# Reading a nanobody interface on ClpS, one substitution at a time

ClpS, the ATP-dependent Clp protease adapter protein, helps deliver proteins to the Clp protease for degradation. The site considered here is a largely hydrophobic patch formed by two helical stretches and the loops beside them, with a few charged residues mixed in.

The target sequence: MTDSNVALKPKTVTKPKPEKPRLYKVLLLNDDYTPREFVTLVLKAVFRMSEETGRRVMMTAHKFGTAVVVVCTRDIAETKAKEAIDLAKDAGFPLMFTTEPEE

The starting nanobody: QVQLVESGGALVQPGGSLRLSCAASGFTIGFYNMRWYRQAPGKEREWVAYIRNFPISTSYEDSVKGRFTISRDDARNTVYLQMNSLKPEDTAVYYCAKLRYRDGEDEVDSWGQGTQVTVSS

The predicted pose of the binder on its target:
Amino acid sequence: MTDSNVALKPKTVTKPKPEKPRLYKVLLLNDDYTPREFVTLVLKAVFRMSEETGRRVMMTAHKFGTAVVVVCTRDIAETKAKEAIDLAKDAGFPLMFTTEPEE
Amino acid sequence: QVQLVESGGALVQPGGSLRLSCAASGFTIGFYNMRWYRQAPGKEREWVAYIRNFPISTSYEDSVKGRFTISRDDARNTVYLQMNSLKPEDTAVYYCAKLRYRDGEDEVDSWGQGTQVTVSS
């Protein structure tokens, strides 16, 4: 049985504190429909990968279901993920990137 | 900003050849399907040649089959139209078009300014 004698929370105005930007991962998701050459092209154009690196990341997603593409600030991660998704949509492919916090 | 700049249009005699170029900027042509269109005086703009990238394929309007060839150089971000055995009825302004896939089909997203091809003796 909980005691209802809970102390009132103080009504103090706290000063804004500087915060470090939280880092976010951009993840490439595997699918069975998007051509491998298209995935590699997106990785090169949006994420500035070399041909070799783009193919390796694409194959990682194929093998494990997802691959980390980049770790960056939230705004950059969301912007680049949307850019990549929109390229795929305009080309008629279901290729998907997601963002999630690192750790 | 998306830009398409056509060049290579000229006055040529019947039976001659021309190669048109379409230089793209503001986007990577390798992601998109591309078309050449033409518009003769007093007529509506009509498609001429179509190149797809995934998978690579080409198709042509019937009156130019066997005479025109569309191609792409992704490293130079440029589309070409090789026009052989030119006829007076090929006289038109030729336009390059960037396509996008929407609602199950390609639609024109952006046009170039056009280049004039005139075939006459």

On ClpS, one side of the site runs from Pro35 to Ala45 and the other from Leu87 to Phe93. The nanobody meets it with its three binding loops, CDR1, CDR2 and CDR3. Residues are numbered sequentially along each chain, without an antibody numbering scheme.

Each mutant makes one substitution in the incumbent, the best nanobody so far. All structures and effects here come from a structural model, so they are plausible predictions that no experiment has checked.

## 1. Tyrosine 101 to asparagine

Tyr101, in CDR3, forms a backbone-to-backbone hydrogen bond with the target's Asp90 and rests against Ala91 and Gly92. With asparagine in its place, computed binding is essentially unchanged, and the starting design remains the incumbent.

Asn101 makes the same contacts. A bond between backbones needs no particular side chain, and the aromatic ring apparently adds little.

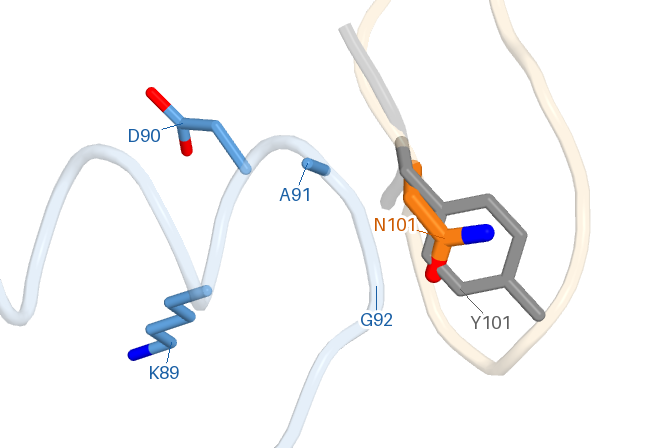
Tyrosine 101 to asparagine, with the old side chain in gray, the new one in orange, and ClpS residues Lys89 to Gly92 in blue. Here and below, any dashes link polar atoms that lie close in one sampled model; the description keeps to bonds found in a majority of the models.

## 2. Tyrosine 101 to isoleucine

The same tyrosine, lying along the target's Asp90, Ala91 and Gly92, now becomes isoleucine. Computed binding goes up, and this mutant is the new incumbent.

Ile101 keeps the backbone bond and the existing contacts, and also presses against Asp90. Isoleucine branches close to its backbone, which may let it fit snugly against this stretch of ClpS.

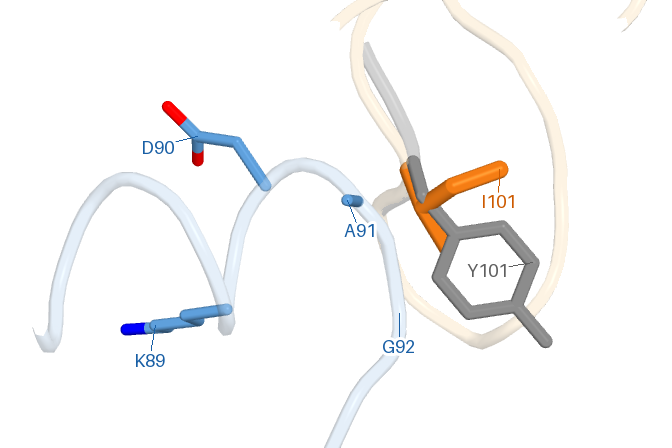
Tyrosine 101 to isoleucine, beside the target's Lys89, Asp90, Ala91 and Gly92.

## 3. Phenylalanine 54 to methionine

In CDR2, Phe54 nestles among the target's Pro35, Glu37, Phe38 and Phe93. Substituting methionine sends computed binding down, so phenylalanine stays.

Met54 still reaches Glu37 and Phe38 but loses Pro35 and Phe93. Both side chains are hydrophobic, yet a slim, flexible chain probably cannot cover the surface that a broad ring does.

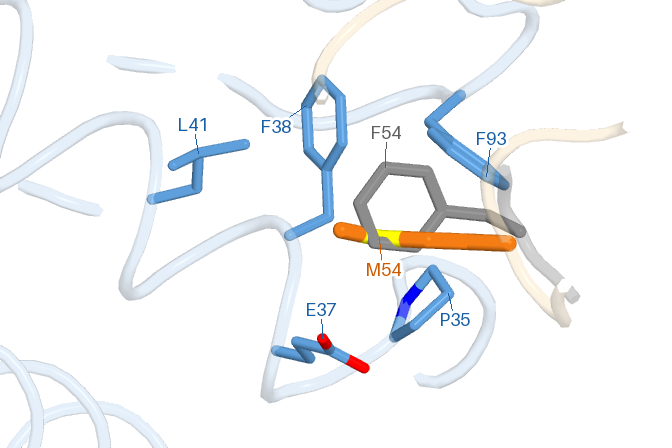
Phenylalanine 54 to methionine, among ClpS residues Pro35, Glu37, Phe38, Leu41 and Phe93.

## 4. Phenylalanine 31 to tryptophan

Phe31 of CDR1 spans both helical stretches of the target, touching Phe38, Leu41, Val42, Ala45 and Leu87. When it becomes tryptophan, computed binding goes down sharply, and the substitution is dropped.

The mutant cannot be placed reliably on ClpS, so there are no new contacts to read. One reasonable guess is that the double ring is too large for the space.

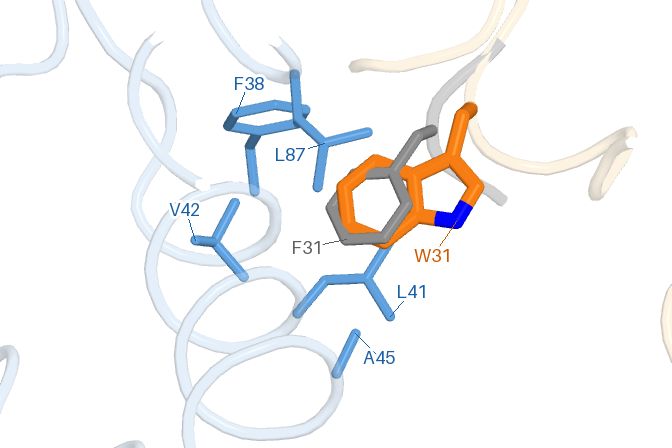
Phenylalanine 31 to tryptophan, with the target's Phe38, Leu41, Val42, Ala45 and Leu87.

## 5. Threonine 28 to leucine

Thr28, also in CDR1, has no consistent contact with ClpS. Leucine here raises computed binding and joins Ile101 in the incumbent.

Leu28 only grazes the target's Ala45. A longer nonpolar side chain may extend the hydrophobic interface at its edge, although so light a touch is at most a partial explanation.

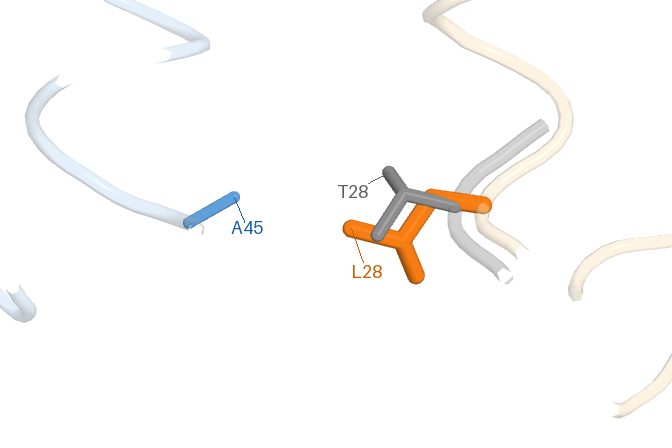
Threonine 28 to leucine, near Ala45 of ClpS.

## 6. Phenylalanine 31 to leucine

Leucine now replaces the Phe31 ring in the hollow lined by the target's Phe38, Leu41, Val42, Ala45 and Leu87. The result is a large drop in computed binding, and the incumbent stands.

Leu31 holds on to Phe38, Leu41 and Leu87 but misses Val42 and Ala45, which suggests an underfilled hollow. The nanobody's Leu28 settles more firmly against Ala45 without making up the loss.

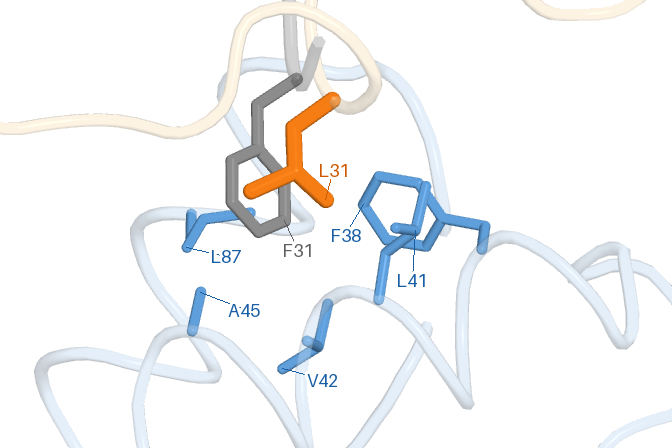
Phenylalanine 31 to leucine, facing ClpS residues Phe38, Leu41, Val42, Ala45 and Leu87.

## 7. Arginine 102 to tryptophan

Arg102 in CDR3 forms a salt bridge with the target's Asp90. With tryptophan there, computed binding falls steeply, so arginine is kept.

The model finds no dependable arrangement for this complex. Tryptophan has no positive charge to offer the aspartate, and losing that pairing is a likely cause, perhaps made worse by the bulky ring.

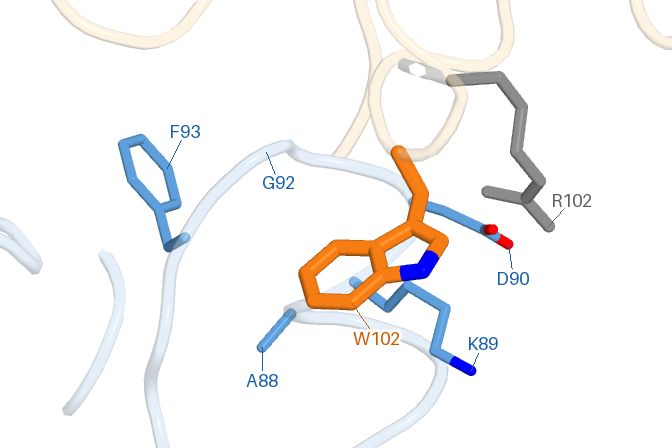
Arginine 102 to tryptophan, overlaid on the incumbent's pose near the target's Ala88, Lys89, Asp90, Gly92 and Phe93.

## 8. Isoleucine 101 to histidine

The nanobody's Ile101 bonds to the backbone of the target's Asp90 and lies against that residue, Ala91 and Gly92. Changing it to histidine lowers computed binding, and isoleucine stays.

His101 preserves the backbone bond and the contacts with Ala91 and Gly92, but the close fit against Asp90 is gone. So is the salt bridge from neighboring Arg102. The side chain at 101 may therefore influence how the rest of CDR3 sits.

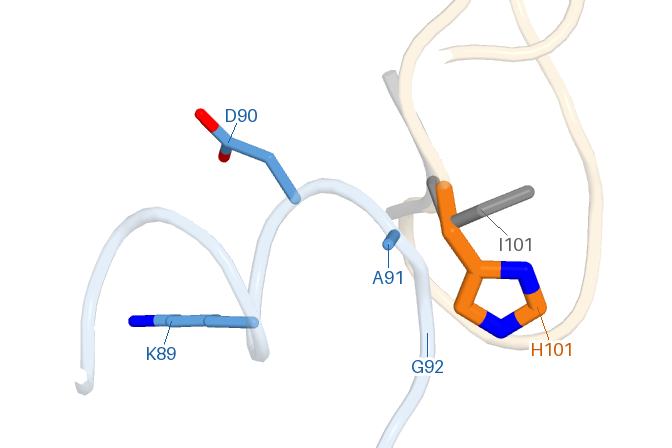
Isoleucine 101 to histidine, alongside Lys89 to Gly92 of ClpS.

## 9. Phenylalanine 31 to valine

This mutant puts valine where Phe31 meets the target's Phe38, Leu41, Val42, Ala45 and Leu87. Computed binding goes down a long way, leaving the incumbent in place.

The pattern matches that of leucine: Val31 loses Val42 and Ala45, while the nanobody's Leu28 leans onto Ala45. Valine seems too short to reach across the hollow.

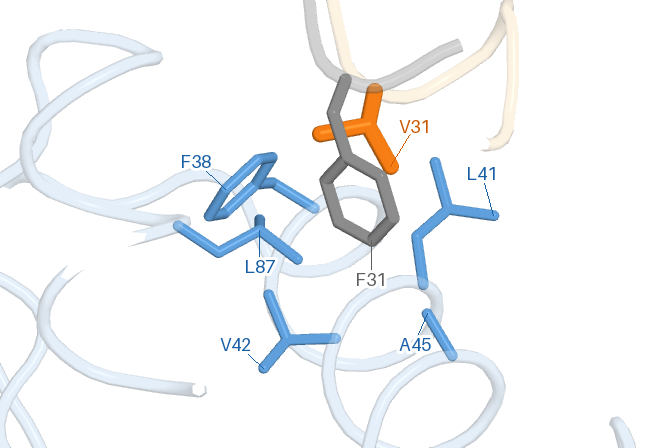
Phenylalanine 31 to valine, shown with the target's Phe38, Leu41, Val42, Ala45 and Leu87.

## 10. Arginine 102 to tyrosine

Arg102, the salt-bridge partner of the target's Asp90, is exchanged for tyrosine. Computed binding drops heavily, and the substitution is set aside.

Tyr102 makes no lasting contact with ClpS. Its hydroxyl could in principle form a hydrogen bond, but it appears to be a poor substitute for a positive charge on a long, flexible arm.

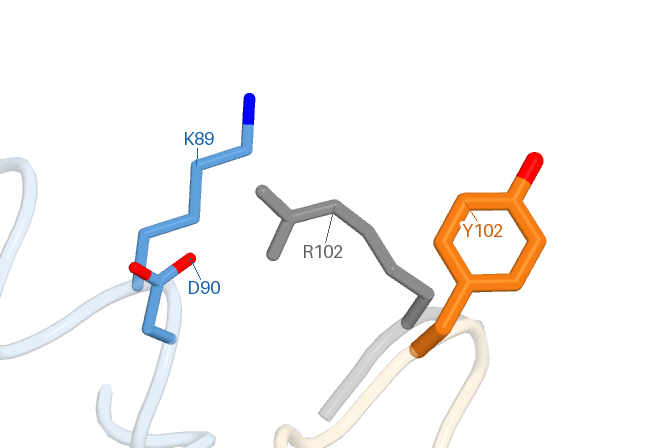
Arginine 102 to tyrosine, near ClpS residues Lys89 and Asp90.

## 11. Phenylalanine 54 to methionine, with Leu28 present

Methionine again replaces Phe54 against the target's Pro35, Glu37, Phe38 and Phe93, this time in an incumbent carrying Leu28. Computed binding goes down by a wide margin, and Phe54 is retained.

Met54 touches Pro35, Glu37 and Phe38. Both methionine mutants lose the target's Phe93, which points to a useful contact between aromatic rings. The contacts do not explain why the penalty is larger here.

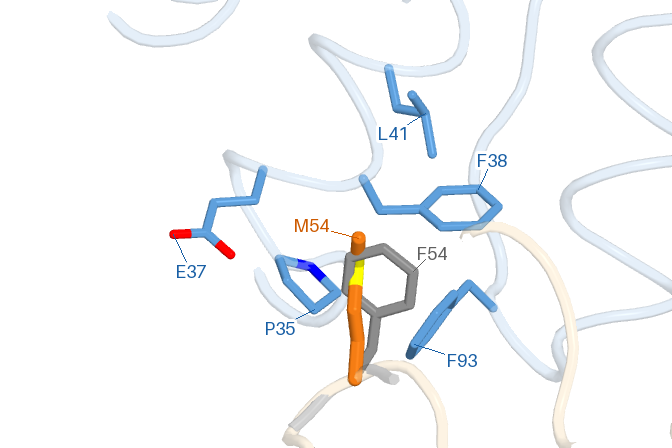
Phenylalanine 54 to methionine, with the target's Pro35, Glu37, Phe38, Leu41 and Phe93.

## 12. Arginine 100 to leucine

Arg100 in CDR3 lies against the target's Asp90 without forming a salt bridge. Leucine leaves computed binding about level, so the incumbent keeps its arginine.

Leu100 also rests on Asp90, suggesting that this position does not need a charge. The nanobody's Ile101 loses its close fit against Asp90 at no evident cost, so that contact alone may not account for isoleucine's advantage.

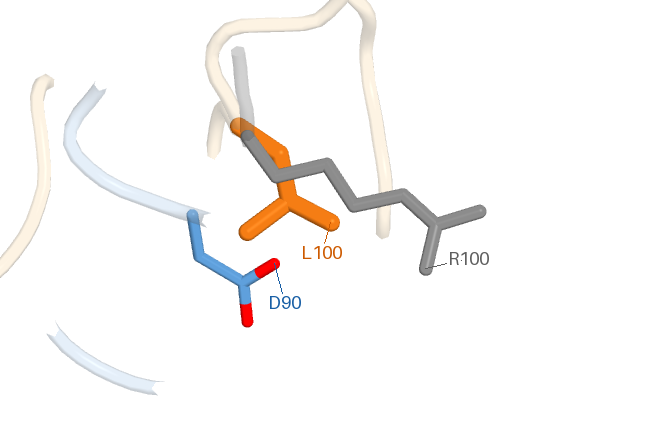
Arginine 100 to leucine, next to Asp90 of ClpS.

## 13. Tyrosine 32 to histidine

Tyr32 of CDR1 sits against the target's Leu87. After a change to histidine, computed binding hardly moves, and tyrosine stays.

His32 only brushes Leu87 and Asp90, and the nanobody's Arg102 now lies near the target's Lys89, another positive charge. Neither shift seems to matter much, so position 32 probably has a supporting role.

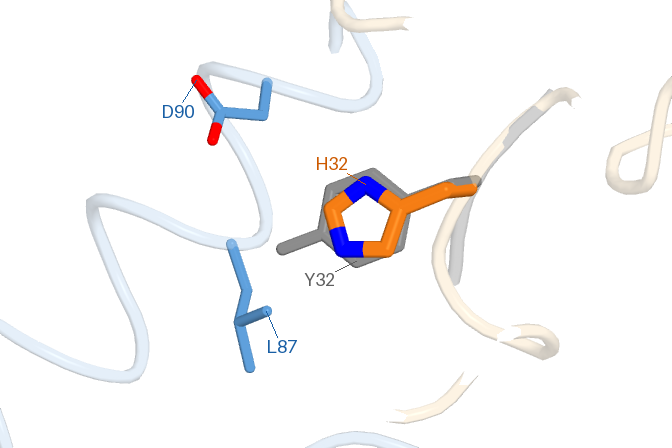
Tyrosine 32 to histidine, beside the target's Leu87 and Asp90.

## 14. Phenylalanine 31 to methionine

Here methionine takes the place of Phe31 among the target's Phe38, Leu41, Val42, Ala45 and Leu87. Computed binding goes down, though less than with the earlier substitutions at this position, and the incumbent holds.

Met31 reaches all the same residues, which may soften the loss. Elsewhere, Tyr32 gains contact with the target's Ala91, and Ile101 eases away from the target's Asp90. A flat, rigid ring probably fills the hollow better than a flexible chain and gives up less freedom on binding.

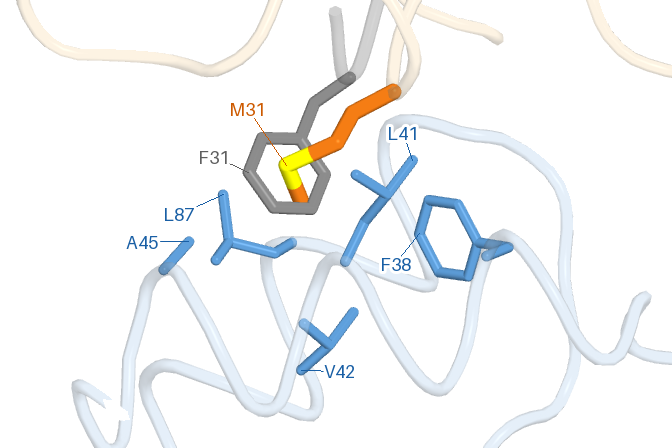
Phenylalanine 31 to methionine, amid ClpS residues Phe38, Leu41, Val42, Ala45 and Leu87.

## 15. Glycine 30 to alanine

Gly30 in CDR1 makes glancing contact with the target's Leu41, and alanine adds just a methyl group. Computed binding rises, and Ala30 is carried forward with Leu28 and Ile101.

The touch on Leu41 remains faint, so contacts do not account for the gain. Alanine allows fewer backbone conformations than glycine and may steady the loop that presents Phe31.

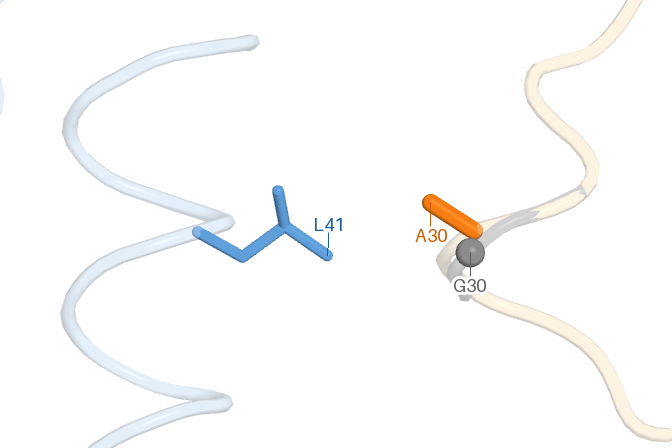
Glycine 30 to alanine, near the target's Leu41.

## 16. Arginine 102 to tyrosine, with Ala30 present

In the new incumbent, Arg102 still pairs with the target's Asp90, and tyrosine is tried in its place again. This takes computed binding down, less severely than before, and arginine remains.

Once more Tyr102 finds no stable partner. The nanobody's Tyr32 picks up a hydrogen bond to Asp90, which might partly offset the missing salt bridge.

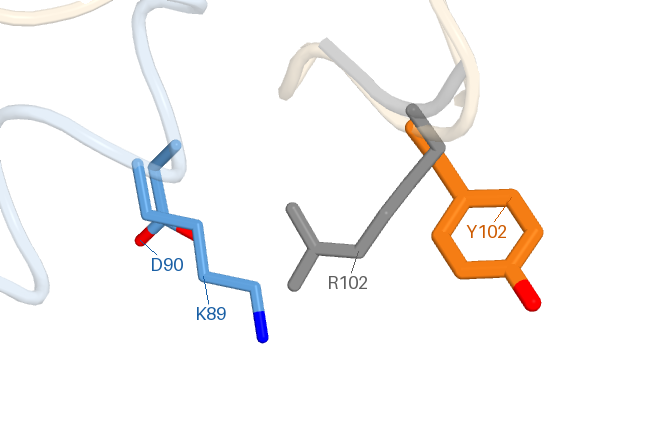
Arginine 102 to tyrosine, with Lys89 and Asp90 of ClpS.

## 17. Leucine 28 to arginine

Leu28, which skims the target's Ala45, becomes arginine. Computed binding declines, so leucine keeps its place.

Arg28 actually makes fuller contact with Ala45, a reminder that more contact need not help. The likely trouble is chemical: alanine's methyl group offers nothing to a charged side chain, whereas leucine suits a nonpolar surface.

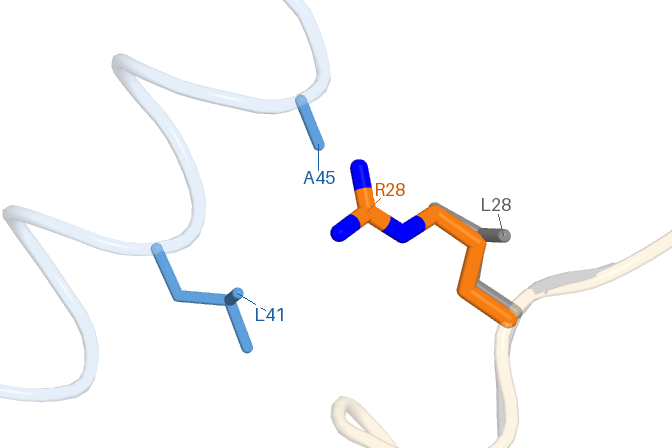
Leucine 28 to arginine, near the target's Leu41 and Ala45.

## 18. Isoleucine 101 to valine

Ile101 lies along the target's Asp90, Ala91 and Gly92, with its backbone bond to Asp90. Shortening it by one carbon to valine leaves computed binding much the same, and the incumbent is unchanged.

Val101 reproduces all those contacts. Valine and isoleucine both branch at the first side-chain carbon, unlike tyrosine, asparagine and histidine, so that compact nonpolar shape probably matters more than length.

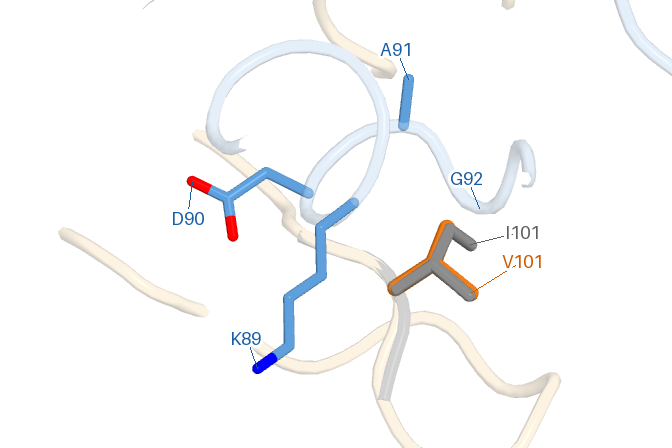
Isoleucine 101 to valine, beside ClpS residues Lys89, Asp90, Ala91 and Gly92.

## What ClpS wants from a binder

The best design in the series is mutant 15, which combines threonine 28 to leucine, glycine 30 to alanine and tyrosine 101 to isoleucine. Its computed binding is far above that of the start, and its interface is predicted with confidence.

Its sequence: QVQLVESGGALVQPGGSLRLSCAASGFLIAFYNMRWYRQAPGKEREWVAYIRNFPISTSYEDSVKGRFTISRDDARNTVYLQMNSLKPEDTAVYYCAKLRIRDGEDEVDSWGQGTQVTVSS

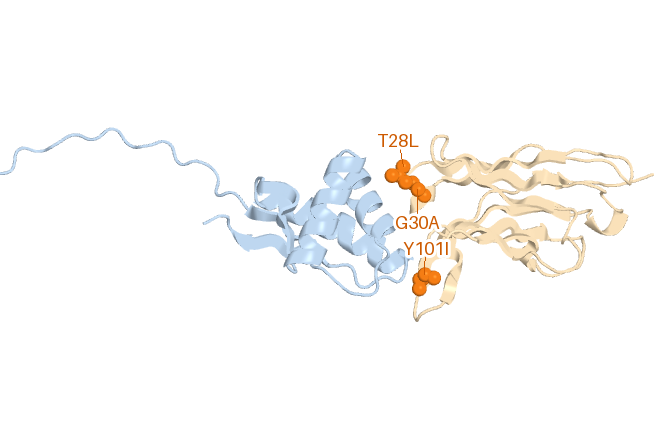
The final complex, with ClpS in pale blue, the nanobody in pale orange and the side chains that differ from the start as orange spheres.

The predictions favor an interface carried by two phenylalanines and an arginine. The nanobody's Phe31 fills the hollow formed by the target's Phe38, Leu41, Val42, Ala45 and Leu87. Its Phe54 covers the target's Pro35, Glu37, Phe38, Leu41 and Phe93, while Arg102 supplies a positive charge for the target's Asp90.

Around these anchors, the model prefers isoleucine or valine at nanobody position 101, where the backbone bonds to Asp90. In CDR1 it favors alanine over glycine at 30, and nonpolar leucine over threonine or arginine at 28. Positions 32 and 100 look more forgiving, accepting histidine and leucine respectively, although each is probed only once.

The changes to avoid, on these predictions, are a smaller, larger or more flexible side chain at 31, methionine in place of the ring at 54, histidine at 101, and an uncharged aromatic at 102. Hydrophobicity alone does not appear to satisfy this patch of ClpS: computed binding is highest when the side chains match its shape and Asp90 has a charged partner.